The starting design is a nanobody set against a DUF3224 domain-containing protein from Actinomycetes. All structures and binding changes described here are computed, not measured.

Target sequence: MTKQVTGVRKLKSWEDTTYSEVGDGPKAVRSSIEYEYTGDIQGTAKLEYVMLLHSDDKATFVGYEQIVGRIGDREGSVVLEHRGKLDENAATVAMSVLPDSGTGQLAGARGEGGFVGVHEDRGDAKYTMDIEFA

Starting nanobody: QVQLVESGGGLVQAGGSLRLSCAASGRTFGIYEMGWFRQAPGKEREFVAVVSRSGSYTDYAHSVKGRFTISRDNAKNTVYLQMNSLKPEDTAVYYCAVGLPFSFPFSPDYWGQGTQVTVSS

Modelled complex:
Amino acid sequence: MTKQVTGVRKLKSWEDTTYSEVGDGPKAVRSSIEYEYTGDIQGTAKLEYVMLLHSDDKATFVGYEQIVGRIGDREGSVVLEHRGKLDENAATVAMSVLPDSGTGQLAGARGEGGFVGVHEDRGDAKYTMDIEFA
Amino acid sequence: QVQLVESGGGLVQAGGSLRLSCAASGRTFGIYEMGWFRQAPGKEREFVAVVSRSGSYTDYAHSVKGRFTISRDNAKNTVYLQMNSLKPEDTAVYYCAVGLPFSFPFSPDYWGQGTQVTVSS
């Protein structure tokens, strides 16, 4: 049975490193990010993005986030795959549970969701995930 | 690939005002925030102020809050720092900077060459 989980992911740190910049091509940035999850997901997370700046207005990125804590009453860890874009208004991010990544009571977790991070919220965002367990 | 050119620095008496400008040219990224840092002799460079692309978010170092105002003109790719009620401790080289939003702490990608502000007692 799929259950919707919601809450707030709170930014704890965000460090960017430019690792490639060639002429007029996209600028490549590695982002190392830490979050605290509150709400239906409670715990801490470490996230790495590979980001490409394409134009004055846009960037795209992918990454993996490892969350350690609990979802509801289930304690363990899980990995989310991220795919997103950033424009001058917001980051829009789709997230999915990486299959077979759950540990402990999160073993067998599957799901999808996302968030929209508006710039005025300084990296905090409300998240929504639809999660089921084997 | 981004060039940042500051202007408006100089010598001013305590209690006076200055307005700094920084024009960005070259390949700019429209999602960048623009801001100011400063470095006094023998001290580390410190954050002064930042403004988002839309202007809807601003932040200031505690030491300048209420005295300094940051603003930007996106048509000119220019950021401004209005510095009022200047104190001798505001004496520093002021650097324009730009970087991606969300960096915590704000971690600029590009820096200007700096403009000297000297506040005499």

Residues are numbered sequentially along each chain, not by an antibody scheme. The binder's CDR3 lies across the target's strands: Leu100 rests on target Asp16, Val29 and Leu53, and Phe102 reaches target Trp14, Leu86 and His119. In CDR1, Arg27 hydrogen bonds to the backbone of the target's Gly23–Gly25 loop, while Phe29 and Tyr32 meet target Lys27 and Leu53. Binder Glu33 and Asp109 form salt bridges with target Arg122 and Lys27, respectively. This design is the first lead.

## Candidate 1: P101M

Due to P101M, the predicted interaction is severely undermined. Binder Pro101, in CDR3, sits against His119 in a target helix, whereas the methionine variant cannot be placed reliably. Proline restricts the backbone, so a longer, flexible residue may cost the loop its shape. The starting design remains the current lead.

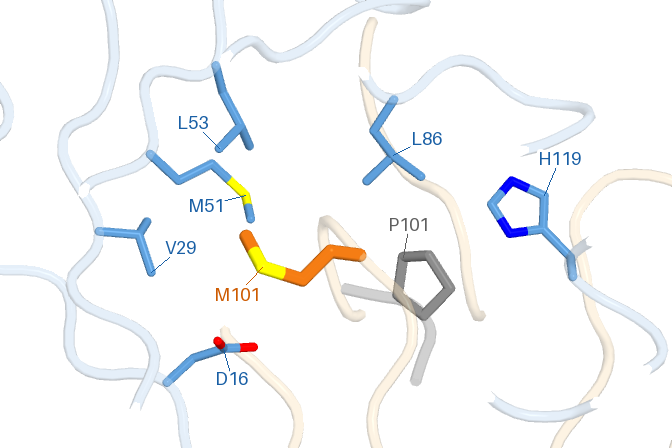
P101M overlaid on the earlier pose near target Leu53, Leu86 and His119, with the old side chain gray, the new one orange and target residues blue. Each close-up shows one of several predicted models, with close polar atoms joined by dashes; some don't hold up in repeat predictions, and the text doesn't count them.

## Candidate 2: F102L

The predicted consequence of F102L is greatly strengthened binding. Like the phenylalanine, Leu102 touches target Leu86, Val118 and His119, but it trades Trp14 and Gly123 for Asn89, Ala90 and Ala91. The smaller, branched side chain probably fits this largely nonpolar patch better.

Elsewhere, binder Glu33 exchanges its salt bridge to target Arg122 for a hydrogen bond to His119. The backbone of binder Arg53 and Ser54 now bonds to target Glu88, while binder Phe104 loses its backbone bond to target Trp14. This candidate becomes the current lead.

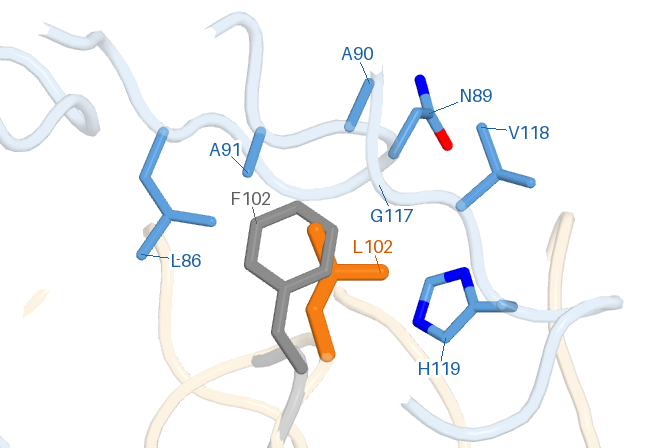
F102L, with the old binder overlaid on the new pose, among target Leu86, Ala90, Ala91, Val118 and His119.

## Candidate 3: G30R+S54M

Our model suggests that G30R+S54M strongly hinders recognition of the target. In the lead, CDR1 Gly30 only grazes target Asp57, and CDR2 Ser54 hydrogen bonds to target Glu88 through both backbone and side chain. The variant has no dependable placement. Methionine lacks the serine hydroxyl and arginine adds considerable bulk, but their effects cannot be separated. Neither is kept.

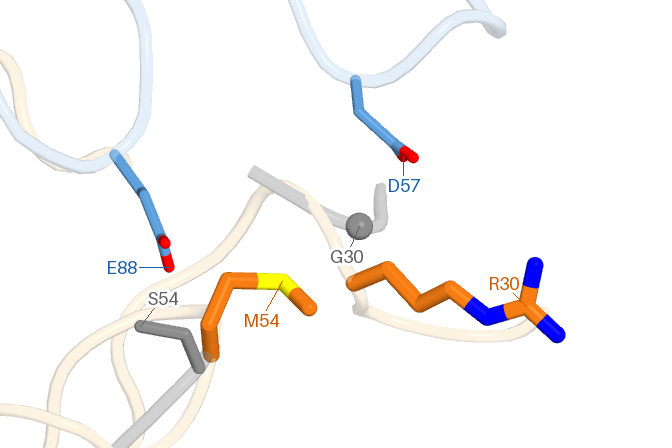
G30R+S54M overlaid on the earlier pose beside target Asp57 and Glu88.

## Candidate 4: P101M

Following P101M, now made alongside Leu102, the modelled complex shows sharply impaired binding. Binder Pro101 lies against target Leu86 and Glu88 in this lead, and methionine again leaves the binding geometry unresolved. The same result with different neighbors suggests that proline's compact, rigid ring is what matters. Pro101 stays.

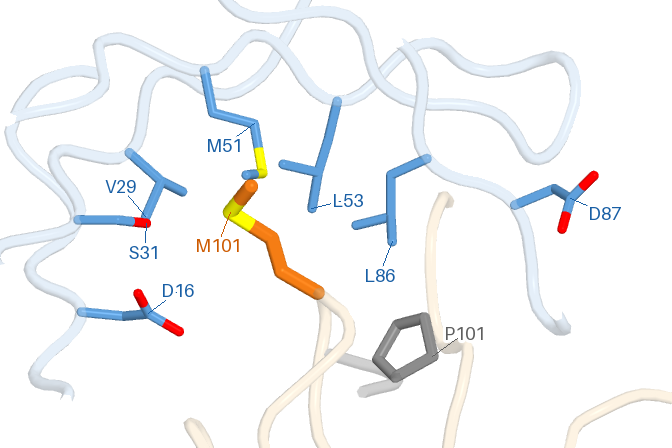
P101M overlaid on the earlier pose near target Val29, Met51, Leu53 and Leu86.

## Candidate 5: S54H+L100W

Swapped into the current lead, S54H+L100W is predicted to impair binding heavily. The pair replaces binder Ser54, which bonds to target Glu88, and binder Leu100, which leans on target Leu53. No credible arrangement emerges for the variant. Either ring could crowd a site that suited the smaller residue, and both mutations are dropped.

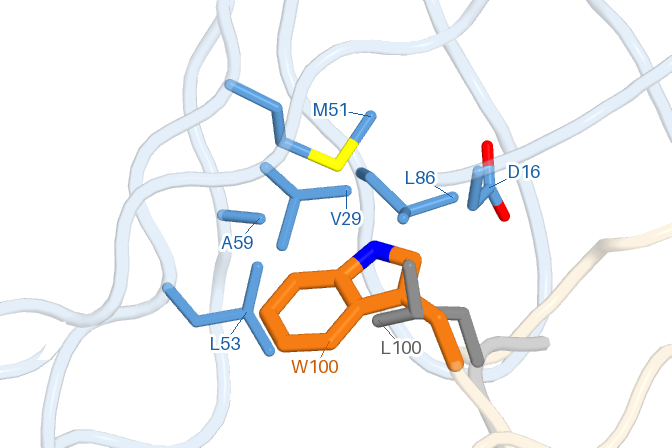
L100W overlaid on the earlier pose near target Val29, Met51, Leu53 and Leu86.

## Candidate 6: F106S

F106S boosts predicted binding. Binder Phe106, in CDR3, has no persistent contact with the target, whereas Ser106 lies against target Trp14. Across the interface, the backbone of binder Gly30 and Ile31 gains hydrogen bonds to Asp56 in a target loop. Binder Leu102 releases target Asn89, and binder Phe104 releases Arg122. The benefit may come from this resettling more than from the serine's own contact. F106S joins F102L in the current lead.

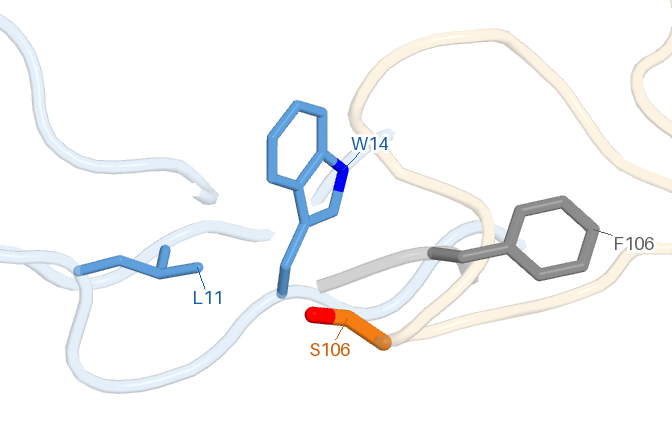
F106S, with the old binder overlaid on the new pose, beside target Leu11 and Trp14.

## Candidate 7: G30A

Due to G30A, the computed interaction is greatly weakened. The backbone of binder Gly30 bonds to target Asp56, but Ala30 makes no lasting contact and the nanobody docks differently. Since only a methyl group is added, the site probably needs glycine's small size or its unusual backbone freedom. Gly30 is retained.

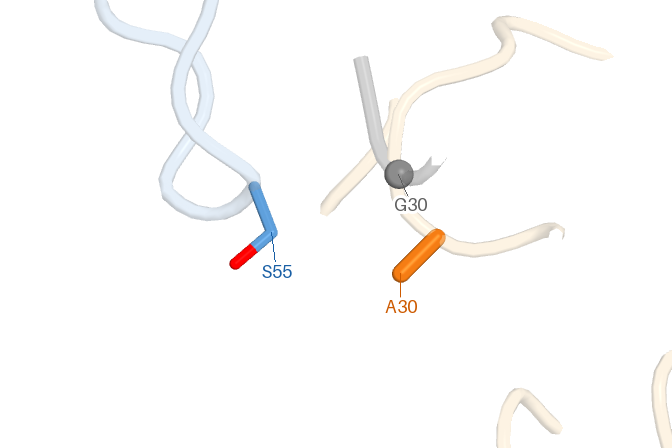
G30A, with the old binder overlaid on the new pose, near target Ser55.

## Candidate 8: G30Q+S56Y

The expected consequence of G30Q+S56Y is much weaker binding. The pose again changes, and binder Gln30 loses the bonds to target Asp56. In CDR2, Ser56 only brushes target Glu88 and Asn89, and Tyr56 is similarly marginal beside target Asp57. The alanine result suggests that losing glycine could suffice, although the tyrosine's share is unknown. The lead is unchanged.

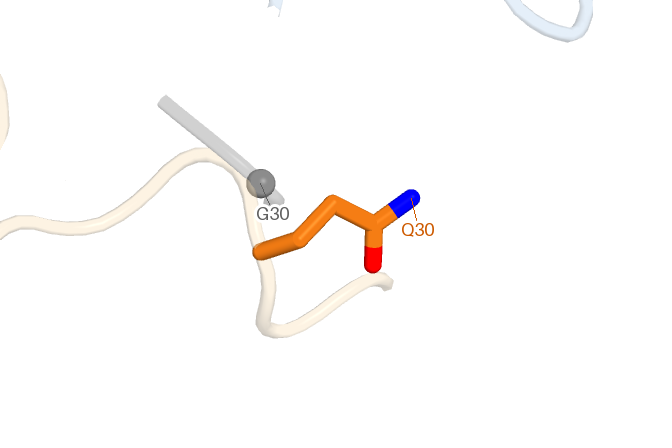
G30Q, with the old binder overlaid on the new pose and no target residue close enough to draw.

## Candidate 9: Y110N

Our model suggests that Y110N has little effect on recognition of the target. Binder Tyr110, at the end of CDR3, hydrogen bonds to target Glu21 and Lys27, while the shorter Asn110 scarcely reaches Lys27. These bonds appear dispensable, perhaps because water can replace them. With no gain, the lead keeps its tyrosine.

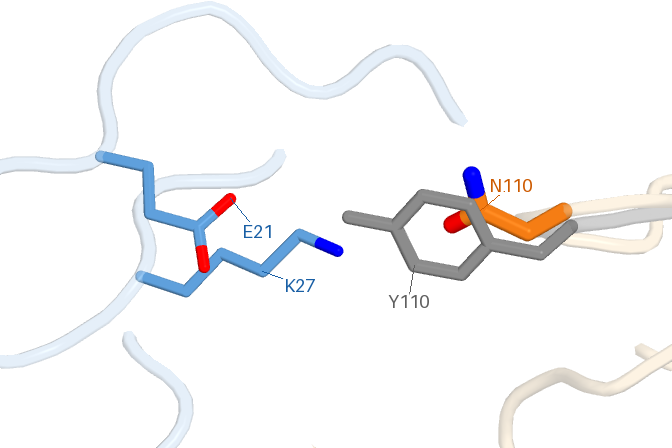
Y110N beside target Glu21 and Lys27.

## Candidate 10: F29R+L102F

Following F29R+L102F, the complex shows a large drop in predicted binding. In the lead, CDR1 Phe29 covers target Lys27 and Leu53, and binder Leu102 nestles among target Trp14, Leu86 and the Gly117–His119 stretch. The variant's position on the target is uncertain. Arginine would bring positive charge close to the lysine, and phenylalanine has already fared worse than leucine at 102, so both may contribute. Neither is adopted.

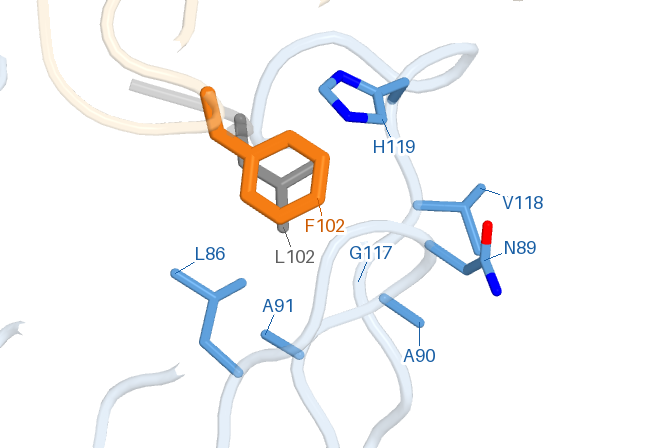
L102F among target Leu86, Ala90, Ala91, Val118 and His119.

## Candidate 11: R53W+D109L

Swapped into the current lead, R53W+D109L improves modelled binding. CDR2 Arg53 gives up a salt bridge to target Asp56, and Trp53 makes only glancing contact with target Glu88. CDR3 Asp109 gives up a hydrogen bond to target Thr18 and a salt bridge to Lys27, and Leu109 settles against target Asp16. Binder Leu100 also loses contact with target Leu86, and binder Ser106 with Trp14.

The contacts do not readily explain the gain. Removing a negative charge near target Asp16 may help, but neither mutation is tested alone. Both enter the current lead.

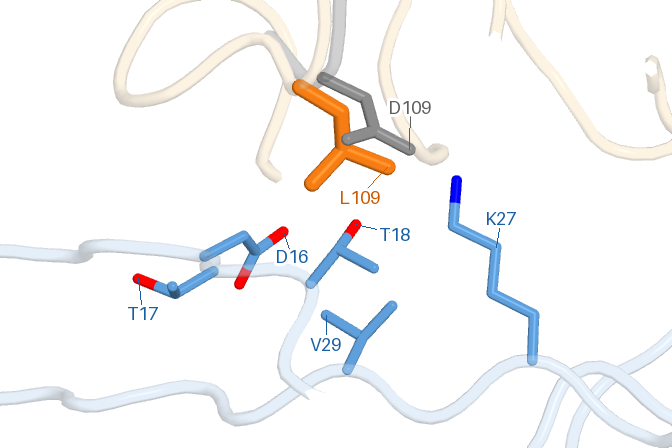
D109L beside target Asp16, Thr18, Lys27 and Val29.

## Candidate 12: S103T

S103T sharply reduces predicted binding. CDR3 Ser103 touches target Trp14 and hydrogen bonds to Asp16. Thr103 keeps Trp14 and adds target Leu11, but loses that bond. Binder Gly30 and Ile31 also detach from target Asp56, and new contacts, including binder Phe29 with target His54, do not compensate. Threonine's extra methyl may displace CDR3 enough to disturb CDR1. Ser103 stays.

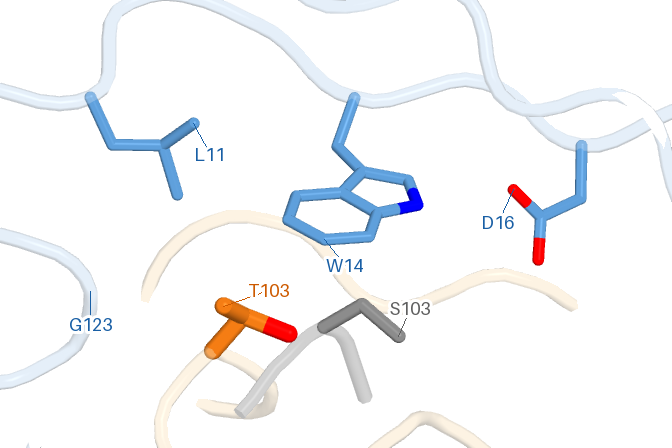
S103T beside target Leu11, Trp14 and Asp16.

## Candidate 13: I31V+S56Q

Due to I31V+S56Q, the predicted interaction is undermined. CDR1 Ile31 spans target Asp57, Lys58, Leu86 and Asp87 while its backbone bonds to Asp56. Val31 retains only Leu86 and Asp87, and binder Gly30 switches from target Asp56 to Asp57. Binder Gln56, like the serine, hardly meets target Glu88. The contacts point toward valine's shorter reach, though the pair does not isolate it. Both are discarded.

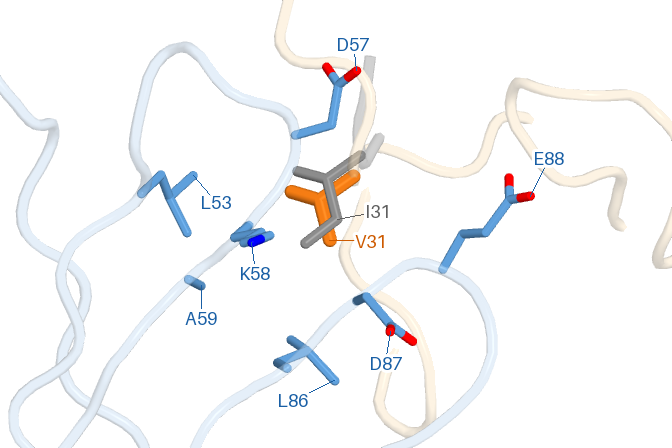
I31V among target Asp57, Lys58, Leu86 and Asp87.

## Candidate 14: Y32R

The computed consequence of Y32R is severely weakened binding. CDR1 Tyr32 hydrogen bonds to target Lys27 and rests on Leu53, whereas the arginine variant yields no trustworthy pose. A positive side chain would plausibly repel the lysine and cover the leucine less well than an aromatic ring. Tyr32 is retained.

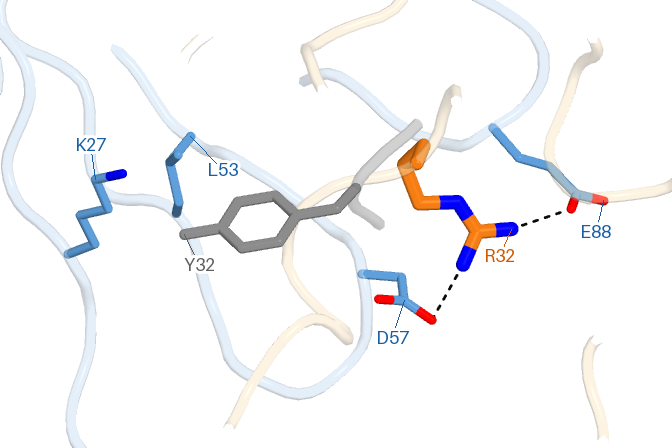
Y32R near target Lys27, Leu53, Asp57 and Glu88.

## Candidate 15: L102F+S107N

Our model suggests that L102F+S107N hinders recognition of the target. The nanobody adopts a different pose, with Phe102 leaving target Trp14 and reaching Glu88, Asn89 and Ala90. CDR3 Ser107 lies along target Glu15 and Asp16 and bonds to the Asp16 backbone, while Asn107 makes comparable contacts with target Leu11 instead. The loss fits the earlier preference for leucine at 102, but asparagine may share responsibility. The lead stands.

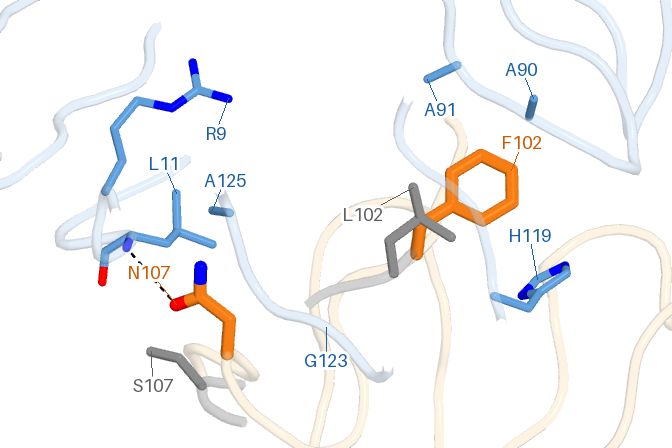
L102F+S107N, with the old binder overlaid on the new pose, near target Leu11, Ala90, Ala91 and His119.

## Candidate 16: S103A+S106Y

Following S103A+S106Y, the complex shows essentially unchanged predicted binding. Binder Ala103 keeps target Trp14 but cannot hydrogen bond to Asp16. Binder Ser106 only skims target Leu11 and Trp14, whereas Tyr106 lies against both and against Arg122, bonding to that residue's backbone. The tyrosine may offset a loss at 103, or small size may matter more there than the hydroxyl, which would also fit the threonine result. Neither mutation is carried forward.

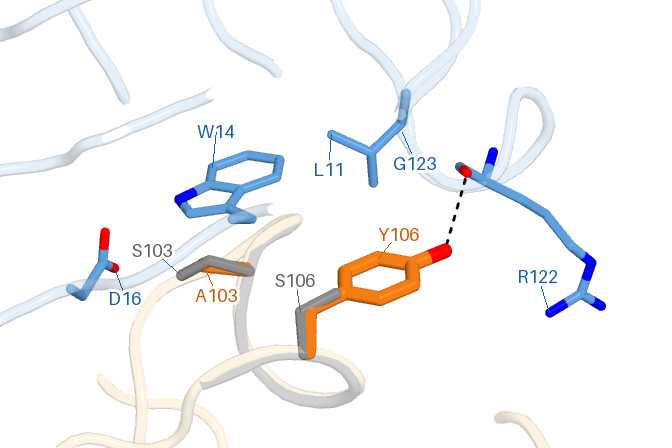
S103A+S106Y beside target Leu11, Trp14, Asp16 and Arg122.

## Candidate 17: L102V

Swapped into the current lead, L102V is predicted to impair binding. Binder Val102 keeps target Trp14 but leaves Leu86, Ala91 and Gly117–His119 for Arg122 and Gly123. The pose shifts, restoring binder Glu33's salt bridge to target Arg122 but pulling binder Arg27 away from target Gly23 and Asp24. Valine seems too short for the patch that phenylalanine fits awkwardly. Leu102 stays.

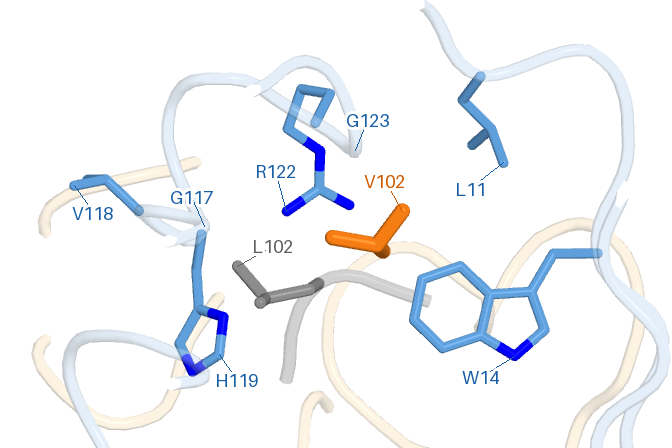
L102V near target Trp14, His119, Arg122 and Gly123.

## The final design and what the target favors

The best design is R53W+F102L+F106S+D109L. It has a confidently modelled interface and is predicted to bind far better than the start.

Final sequence: QVQLVESGGGLVQAGGSLRLSCAASGRTFGIYEMGWFRQAPGKEREFVAVVSWSGSYTDYAHSVKGRFTISRDNAKNTVYLQMNSLKPEDTAVYYCAVGLPLSFPSSPLYWGQGTQVTVSS

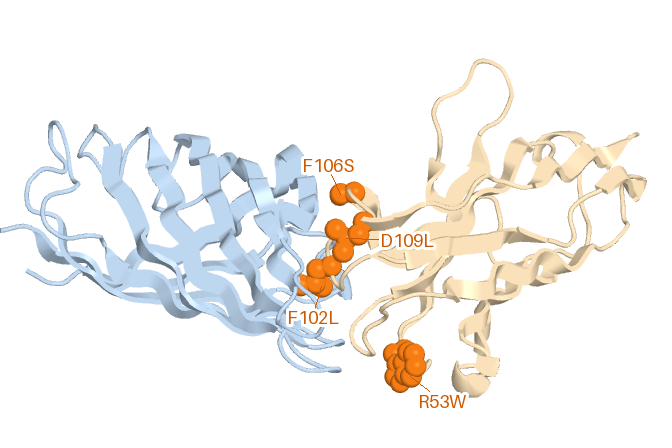
The whole final complex, with the target pale blue, the binder pale orange and side chains that differ from the start as orange spheres.

In CDR3, the predictions favor a medium-sized hydrophobic residue at 102, where leucine fits among target Trp14, Leu86, Ala91 and Gly117–His119 and outperforms both phenylalanine and valine. They favor rigid proline over methionine at 101, and a small, unbranched residue at 103 beside target Trp14 and Asp16. Serine improves on phenylalanine at 106, though tyrosine is tolerated there together with Ala103. Trp53 and Leu109 are supported only as a pair, and Tyr110 appears replaceable.

In CDR1, the predictions favor glycine at 30, with its backbone against target Asp56, and tyrosine at 32, facing target Lys27 and Leu53. Binder Phe29, Ile31, Ser54, Leu100 and Ser107 also carry contacts and are reasonable to keep, although each was changed only in combination. The changes to avoid are any side chain at 30, positive charge beside target Lys27, branching at 103, and substitutions that pull CDR1 away from the target's Asp56 loop.